# Side-chain requirements of a minibinder against a bacterial phosphatase-domain protein

The target is a protein from the Pseudomonadaceae that contains a tyrosine-specific phosphatase domain. The site considered here spans helical segments and neighbouring loops, where acidic residues lie among aliphatic side chains and tyrosines.

Target sequence: MHRTIPSCIFLSRSDAEAHAPGPDWHLLSISDGLEDQACIDEARWKSVSYHHFIDAGFDEEVIEIYGPDFERNYVDYLLSSKADVLRERIREIADQGENIAVNCQAGRSRSAAVALYISKHHGYQLHKPTPDANQCVYRMLANDVHLMAAYRAARTPVEPEAPKRSLLSAIKSLFS

Starting design, a 63-residue minibinder: QLPPQFKSTEERRAALYALIMINNALWAQRRANRESGRSTPETEAEIQRQLDATQQEIDEAKQ

Backbone model:
């Protein structure tokens, strides 16, 4: 039956490990990496996929500041390739109109951002507010126009700015 | 608006660059500790304290 609006929820690692809302739910399980991955009883879920990125973010200003060094300094973040994988998995589930749970460690930031994206982009019902949603994660999934423009500009190097001395002075003052 | 601790936009940008480098180095250290089996509750707590302090400085510099 495809008349029912599917639901998405976000929850902590502990809650996702303890039980599933039902055997017809899909889980997107977020952790920093393989070493802190949730121990999910996969038999309780219709599917489980694991996604690795940290609970941190960047914006246009951060990307501009780093310039061509940006991606190599942000390897653990939700960069384009990881965002593409997660977005495609969400699309696959949403095409079937099936319910989605998302967990991260605390169940407040990364998982809330993904759940917000599923709600806004795929029309899923989200029953809880997301005041602490990681904005970088949301904007990367949603292909935010301004963030993507900065991302593309960083990949196309321009001639560097000249005044290295003022930069070094500011760095030294931070360490004093 | 330039936060009052900075004399110029260039100084603020340099501060942000340094803080972000520190933040990313802390995450890399946390990953290395976990992968090598050197992670303990004490090392995790110390890295978290440093991440929190660094994030507070980033937030102040971006205001």
């Amino acid at each position: 039956m495809h008349r029912t609006i599917p639901s998405c929820i976000f929850l902590s690692r502990s809650d996702a490990e303890a039980h599933a809302p039902g055997p017809d739910w899909h889980l997107l399980s977020i952790s920093d990496g393989l070493e802190d991955q949730a121990c999910i009883d996969e038999a309780r879920w219709k599917s489980v996929s694991y996604h690795h990125f940290i609970d941190a973010g960047f914006d246009e200003e951060v990307i501009e500041i780093y310039g061509p060094d940006f991606e190599r300094n942000y390897v653990d973040y939700l960069l384009s390739s990881k965002a593409d994988v997660l977005r495609e998995r969400i699309r696959e589930i949403a095409d079937q109109g099936e319910n989605i749970a998302v967990n991260c460690q605390a169940g407040r930031s990364r998982s809330a951002a993904v759940a917000l994206y599923i709600s806004k982009h795929h029309g899923y019902q989200l029953h809880k507010p997301t005041p602490d949603a990681n904005q970088c994660v949301y904007r990367m999934l949603a292909n935010d126009v301004h963030l993507m423009a900065a991302y593309r500009a960083a990949r196309t190097p321009v001639e560097p700015e000249a005044p290295k001395r003022s930069l070094l002075s500011a760095i030294k003052s931070l360490f004093s | 608006q330039l936060p009052p601790q900075f004399k110029s936009t260039e100084e603020r940008r340099a501060a942000l660059y340094a803080l972000i480098m520190i933040n990313n180095a802390l995450w890399a250290q946390r990953r290395a500790n976990r992968e090598s089996g050197r992670s303990t509750p004490e090392t995790e707590a110390e890295i978290q304290r440093q991440l929190d302090a660094t994030q507070q400085e980033i937030d102040e510099a971006k205001q």

The target's helices contribute E61, V62, E64, I65, Y66 and N73 to the site, while its loops supply residues including D32, E35, D36, I54, A56, D59, Y74, D76 and Y77. The binder meets this surface mainly through its first helix, with K62 joining from the second.

Each design is compared with the parent sequence, meaning the best design up to that point, and its mutations are carried forward only if it improves on that parent. All structures and effects described here are computed predictions, plausible but unverified by experiment.

## 1. R12Q

R12Q is predicted to lower the binder's affinity sharply. In the parent sequence, R12 on the first helix forms a salt bridge with target E61; with glutamine there, no reliable bound arrangement emerges. Glutamine is polar but uncharged, which suggests that the charge pairing helps to anchor this end of the helix.

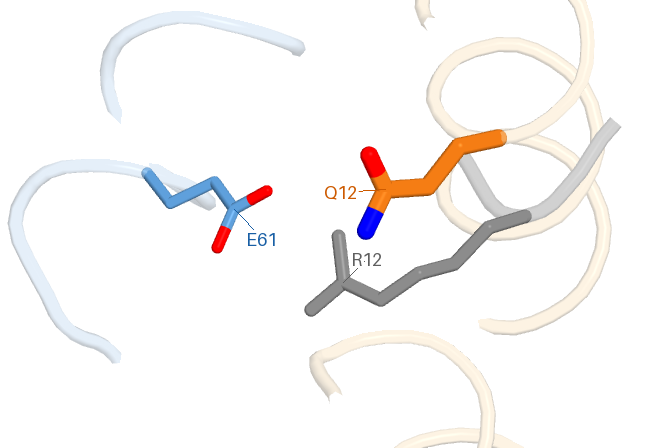
R12Q beside target E61, with the old side chain in gray, the new one in orange and the target in blue. Each close-up shows one of several predicted models, with close polar atoms joined by dashes; only those that persist from model to model count as bonds in the text.

## 2. N24V and K62N

Under N24V and K62N, predicted affinity for the target falls steeply. Binder N24, midway along the first helix, hydrogen-bonds to target Y77 and the backbone of target N73, while binder K62 pairs with target D59 and E61. Valine lacks the amide, asparagine lacks the charge, and the variant cannot be placed with confidence. Either loss could be responsible.

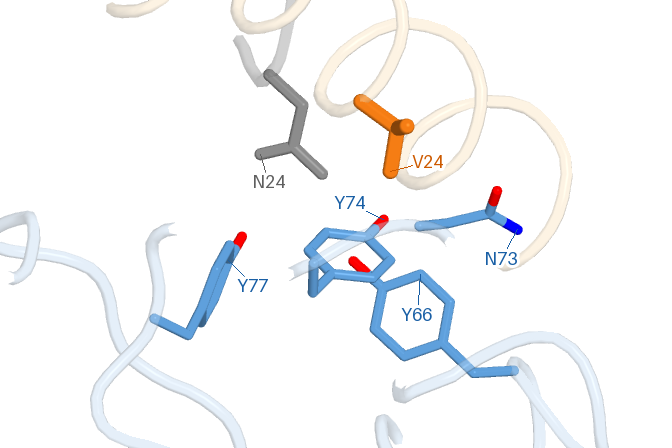
N24V with target Y66, N73, Y74 and Y77.

## 3. E11K and E35D

Versus the parent sequence, the E11K and E35D variant is probably the weaker binder. Toward opposite ends of the first helix, binder E11 grazes target A170 and S173, and binder E35 rests against the target's own E35. The variant's binding position is uncertain, and these modest contacts offer no clear explanation for the decline.

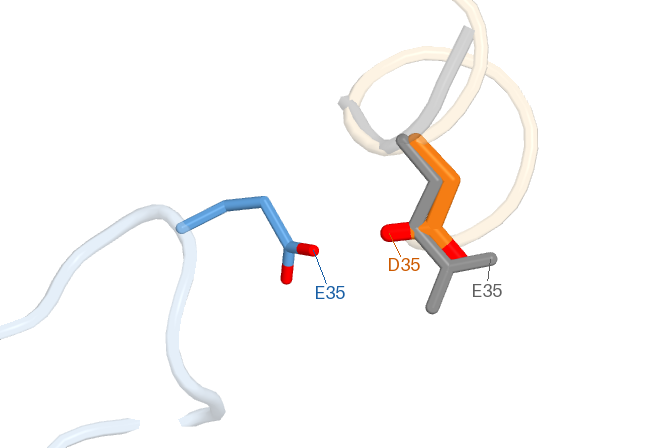
Binder E35D beside target E35, with the variant superimposed on the parent's pose.

## 4. Y17R and W27H

Together, Y17R and W27H leave predicted affinity about unchanged. On the first helix, R17 preserves the tyrosine's packing against target I65 and Y66 and adds backbone hydrogen bonding there, while H27 lies against target I54 as tryptophan does. The binder shifts, and its R30 gains a salt bridge with target D32. The added contacts bring no net advantage, so neither mutation is retained here.

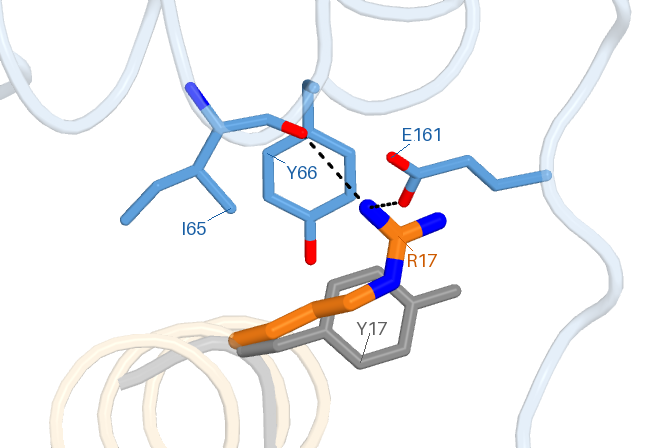
Y17R with target I65, Y66 and E161, the parent binder overlaid on the new pose.

## 5. L16E and R34Y

With L16E and R34Y, modelled affinity drops greatly. In the parent's first helix, L16 packs against target I65 and R34 forms a salt bridge with target D32; the variant has no well-defined binding mode. A carboxylate beside a hydrophobic side chain and the loss of a charge beside an acidic loop are both plausible costs.

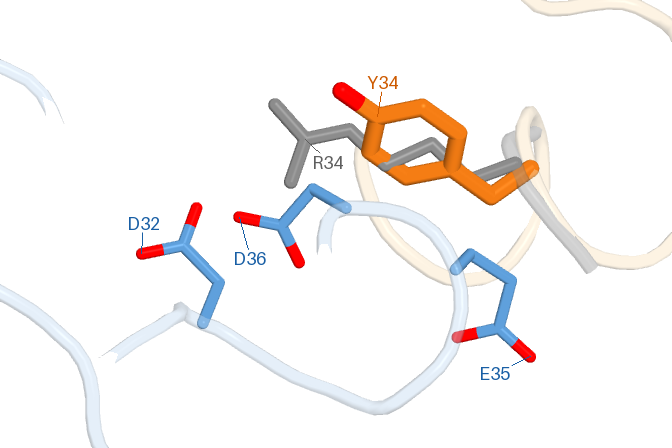
R34Y with target D32, E35 and D36, the variant superimposed on the parent's pose.

## 6. Q1N and E35L

Compared with the parent sequence, the Q1N and E35L variant is predicted to be the stronger binder, and it becomes the new parent. Binder position 1, in a loop, makes no lasting target contact in either form. L35 keeps the packing against target E35, so removing repulsion between glutamates is a plausible, though unisolated, cause. Elsewhere, binder W27 gains contact with target A56, while binder Y17 and M21 stop packing against target Y66.

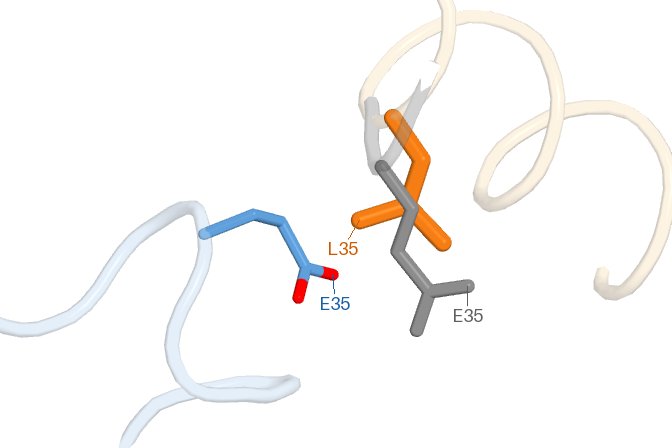
Binder E35L beside target E35.

## 7. W27H and L35I

W27H and L35I raise predicted affinity, and both are carried forward. The smaller H27 keeps contact with target I54 but loses A56, and I35 sits against target E35 as leucine does. Binder Y17 gains packing and a backbone hydrogen bond with target Y66, and binder N24 now packs against target Y77. The helix may seat more closely, although neither mutation can be credited alone.

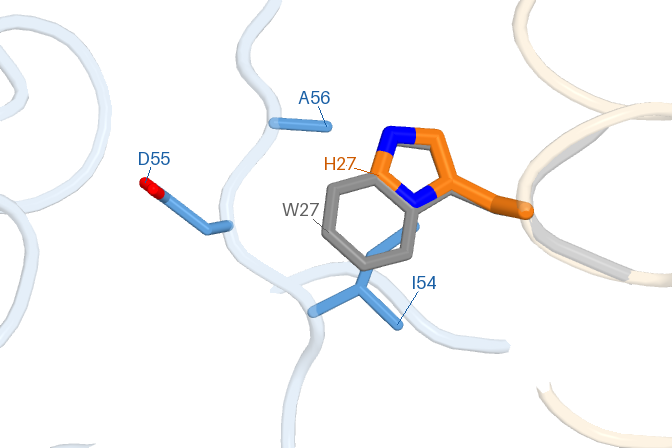
W27H with target I54, D55 and A56, the parent binder overlaid on the new pose.

## 8. A15P and N24Y

Under A15P and N24Y, computed affinity goes down sharply. Binder A15 only brushes target L174, and proline there makes no stable contact and may distort the first helix. Y24 gives up asparagine's hydrogen bonds to target N73 and Y77 and merely grazes Y74. As the binder shifts, its R12 and K62 lose their salt bridges to target E61, and its Y17 loses the backbone hydrogen bond to target Y66.

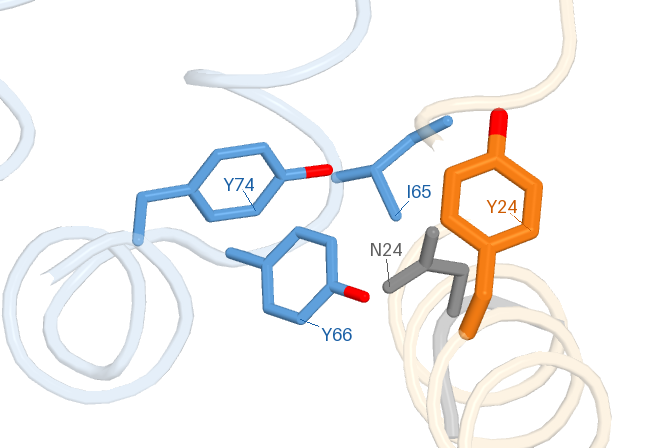
N24Y with target I65, Y66 and Y74, the parent binder overlaid on the new pose.

## 9. R12Q and A14K

Against the parent sequence, the R12Q and A14K variant is expected to bind far more weakly. It removes the arginine paired with target E61 and puts a long, charged side chain where A14, on the first helix, meets target L167. No dependable pose results. Given design 1, R12Q could suffice to explain this, leaving the effect of A14K unknown.

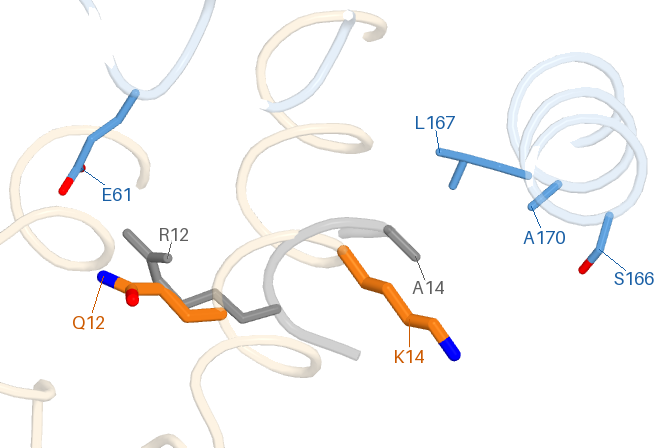
A14K and R12Q with target E61, S166, L167 and A170.

## 10. R31E and R34F

R31E and R34F greatly lower the binder's predicted affinity. Late in the parent's first helix, R31 forms salt bridges with target E35 and D76, and R34 with target D32 and D36. The mutations reverse one charge and remove the other, and no convincing complex emerges. This acidic region appears to need positive partners.

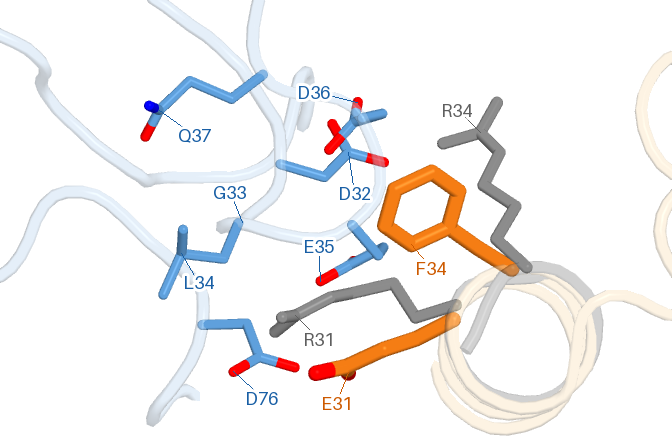
R31E and R34F with target D32 through Q37 and D76, the variant superimposed on the parent's pose.

## 11. A14G and N23E

Under A14G and N23E, predicted affinity holds roughly steady, and the parent sequence is kept. Binder position 14 trades packing against target L167 for a glancing contact with P163, while position 23 loses its hydrogen bond to target Y77 and only skims that residue. In the shifted pose, binder R31 gains packing against target D76, whereas binder R13 and R34 lose theirs against target I65 and E35, respectively. Neither replaced side chain seems essential.

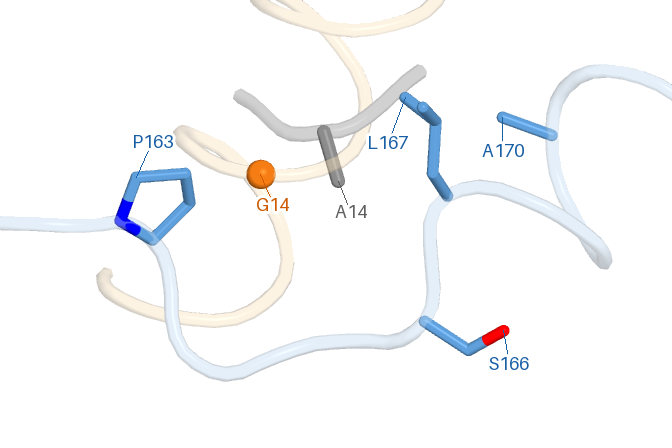
A14G with target P163, S166, L167 and A170.

## 12. R13N and R30N

Versus the parent sequence, the R13N and R30N variant is predicted to be a much weaker binder. On the first helix, N13 still packs against target I65 but lacks arginine's salt bridge to E64, and position 30 loses a faint contact with target D32. Also lost are packing by binder Y17 and R34 against target I65 and E35, respectively, and the bridge from binder K62 to target E61. Reduced positive charge at either mutated position may contribute.

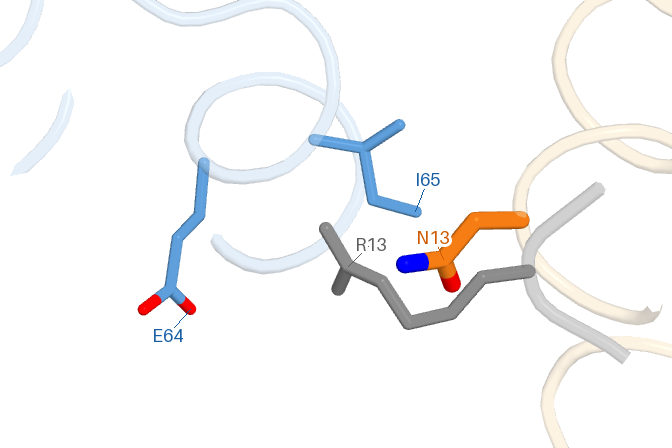
R13N with target E64 and I65.

## 13. A18V and R31D

A18V and R31D lower the modelled affinity. Binder A18, on the first helix, lightly touches target I171 and L174, whereas V18 packs against target F175. D31 makes no persistent contact, forfeiting arginine's salt bridges to target E35 and D76. Charge repulsion is a likely cause, but the binder adopts a different pose, which makes the individual effects hard to judge.

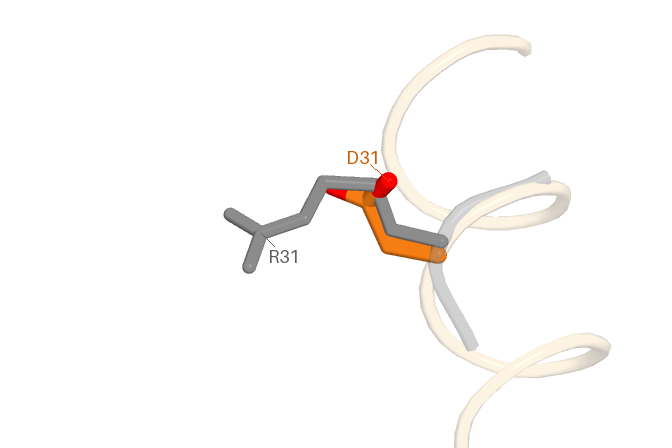
R31D with the parent binder overlaid on the new pose and no target residue near enough to draw.

## 14. E11M and R12K

With E11M and R12K, expected affinity falls markedly. Binder E11 has no steady partner in this parent, and M11 only grazes target A170. K12 keeps the positive charge yet scarcely reaches target E61, and the salt bridges to that glutamate from binder positions 12 and 62 disappear. Arginine's longer reach and broad guanidinium group may matter here, although E11M could also contribute.

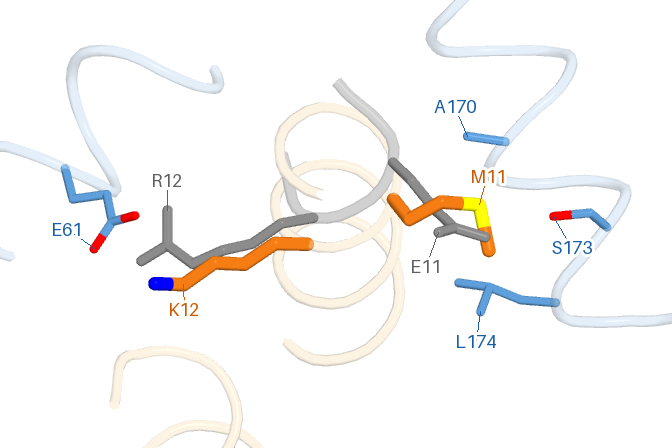
R12K and E11M with target E61, A170, S173 and L174.

## 15. R31E

Relative to the parent sequence, the R31E variant is predicted to bind far more weakly. Binder R31 lies against target D32 and bridges to target E35 and D76, so a glutamate there would face like charges, and the variant cannot be positioned reliably. Unlike designs 10 and 13, this design isolates the charge reversal and shows that it is enough to disrupt the modelled interface.

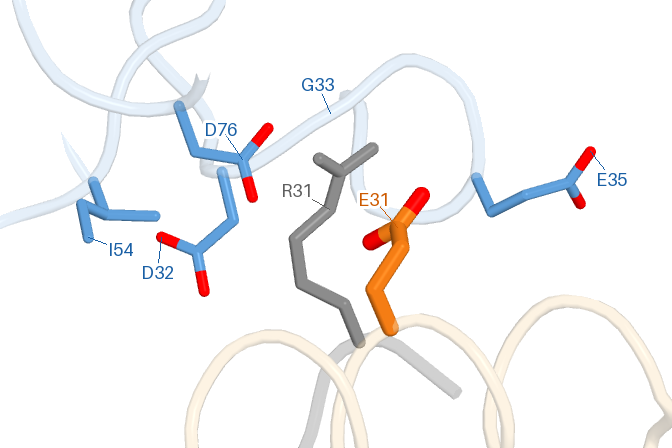
R31E with target D32, G33, E35, I54 and D76.

## 16. I20M

I20M greatly raises predicted affinity and is carried into the parent sequence. Near the middle of the first helix, both isoleucine and methionine pack against target V62, Y66 and Y74, so a change of partners cannot explain the gain. Methionine is longer, unbranched and more flexible, and may fit this hydrophobic, aromatic patch more closely.

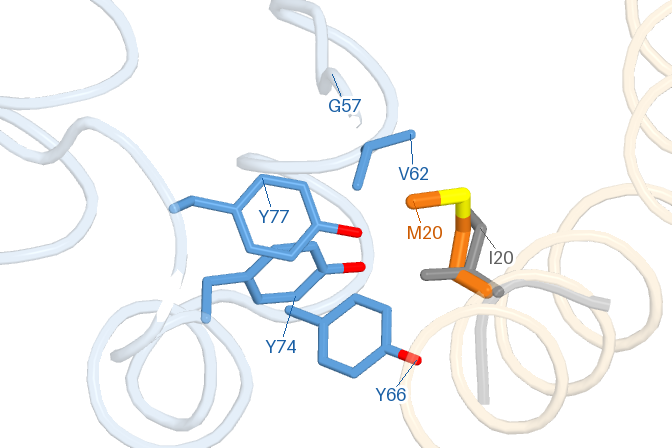
I20M with target G57, V62, Y66, Y74 and Y77.

## 17. R30D

Under R30D, predicted affinity for the target goes down. Binder R30 only brushes target D32, and D30 has no stable contact. Binder R34 exchanges its salt bridge with target D36 for one with E35, and binder N23 loses its hydrogen bond to target Y77. Even a peripheral residue may be sensitive to the charge of the acidic loop nearby.

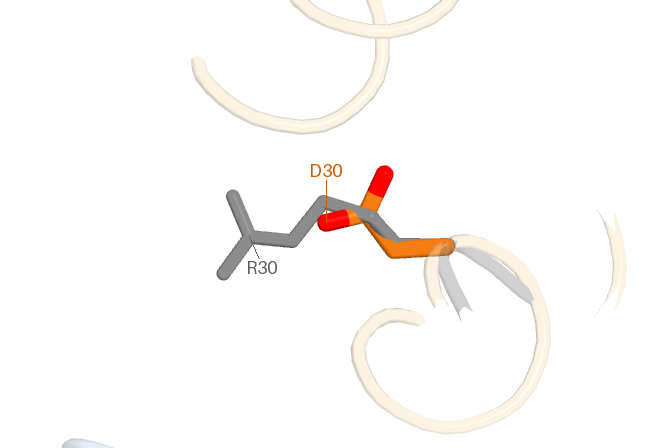
R30D with the parent binder overlaid on the new pose and no target residue close enough to show.

## 18. L16H and N24Q

Versus the parent sequence, the L16H and N24Q variant is expected to be much the weaker binder. H16 exchanges leucine's contact with target I65 for packing and a hydrogen bond with E61. Q24 still bonds to the backbone of target N73, but hydrogen-bonds to Y66 in place of Y77. The binder shifts: its R13 stops packing against target I65, and target Y66 loses packing from binder M20 and the backbone hydrogen bond with binder Y17. The new polar contacts apparently fail to compensate.

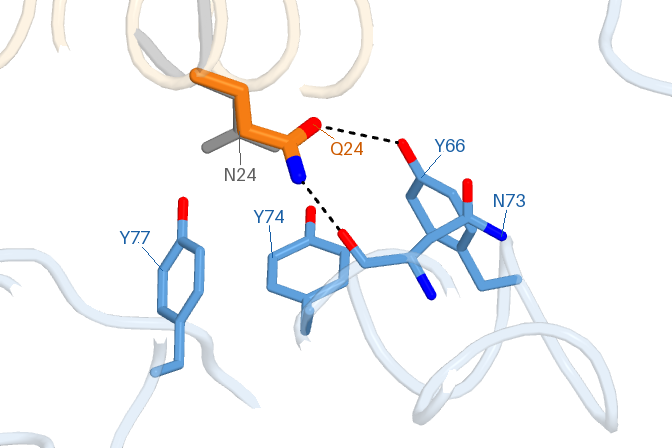
N24Q with target Y66, N73, Y74 and Y77, the parent binder overlaid on the new pose.

## The resulting binder and the preferences of the site

The best sequence overall is design 16, which differs from the start by Q1N, I20M, W27H and E35I, the last reached by way of leucine. It is predicted to bind far more strongly than the starting design, and its interface is modelled with confidence.

Final sequence: NLPPQFKSTEERRAALYALMMINNALHAQRRANRISGRSTPETEAEIQRQLDATQQEIDEAKQ

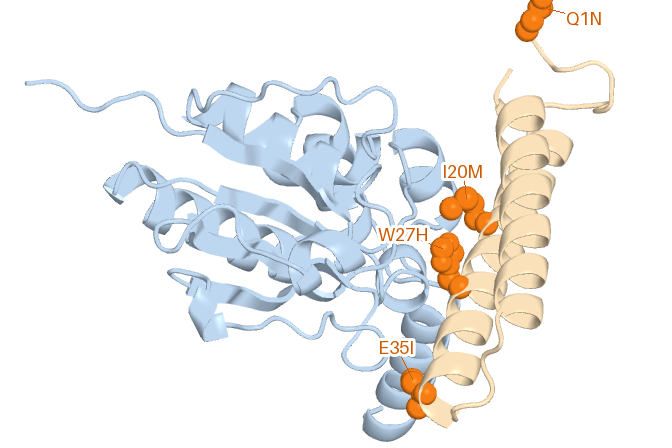
The final complex, with the target in pale blue, the binder in pale orange and the side chains that differ from the start as orange spheres.

The predictions favor a helix with a hydrophobic centre and positive charge on either side. At one end, binder R12 and R13 pair with target E61 and E64, supported by binder K62 against target D59 and E61. At the other, binder R31 and R34 engage target D32, E35, D36 and D76. The case for arginine is firmest at positions 12 and 31, where single mutations are predicted to be very costly.

In the centre, methionine is favored over isoleucine at binder position 20, the only gain traced to a single mutation. Paired mutations suggest, less directly, keeping leucine at 16 against target I65 and asparagine at 24 for hydrogen bonding to target N73 and Y77. Histidine at 27 and an aliphatic residue at 35 accompany predicted gains, while binder positions 14, 17 and 23 appear to tolerate some change.

The predictions disfavor acidic residues at binder positions 30 and 31, removal of the salt-bridging arginines, and possibly even lysine at 12. They also suggest avoiding proline within the first helix, polar side chains at 16, and replacements for N24 that give up its hydrogen bond to target Y77.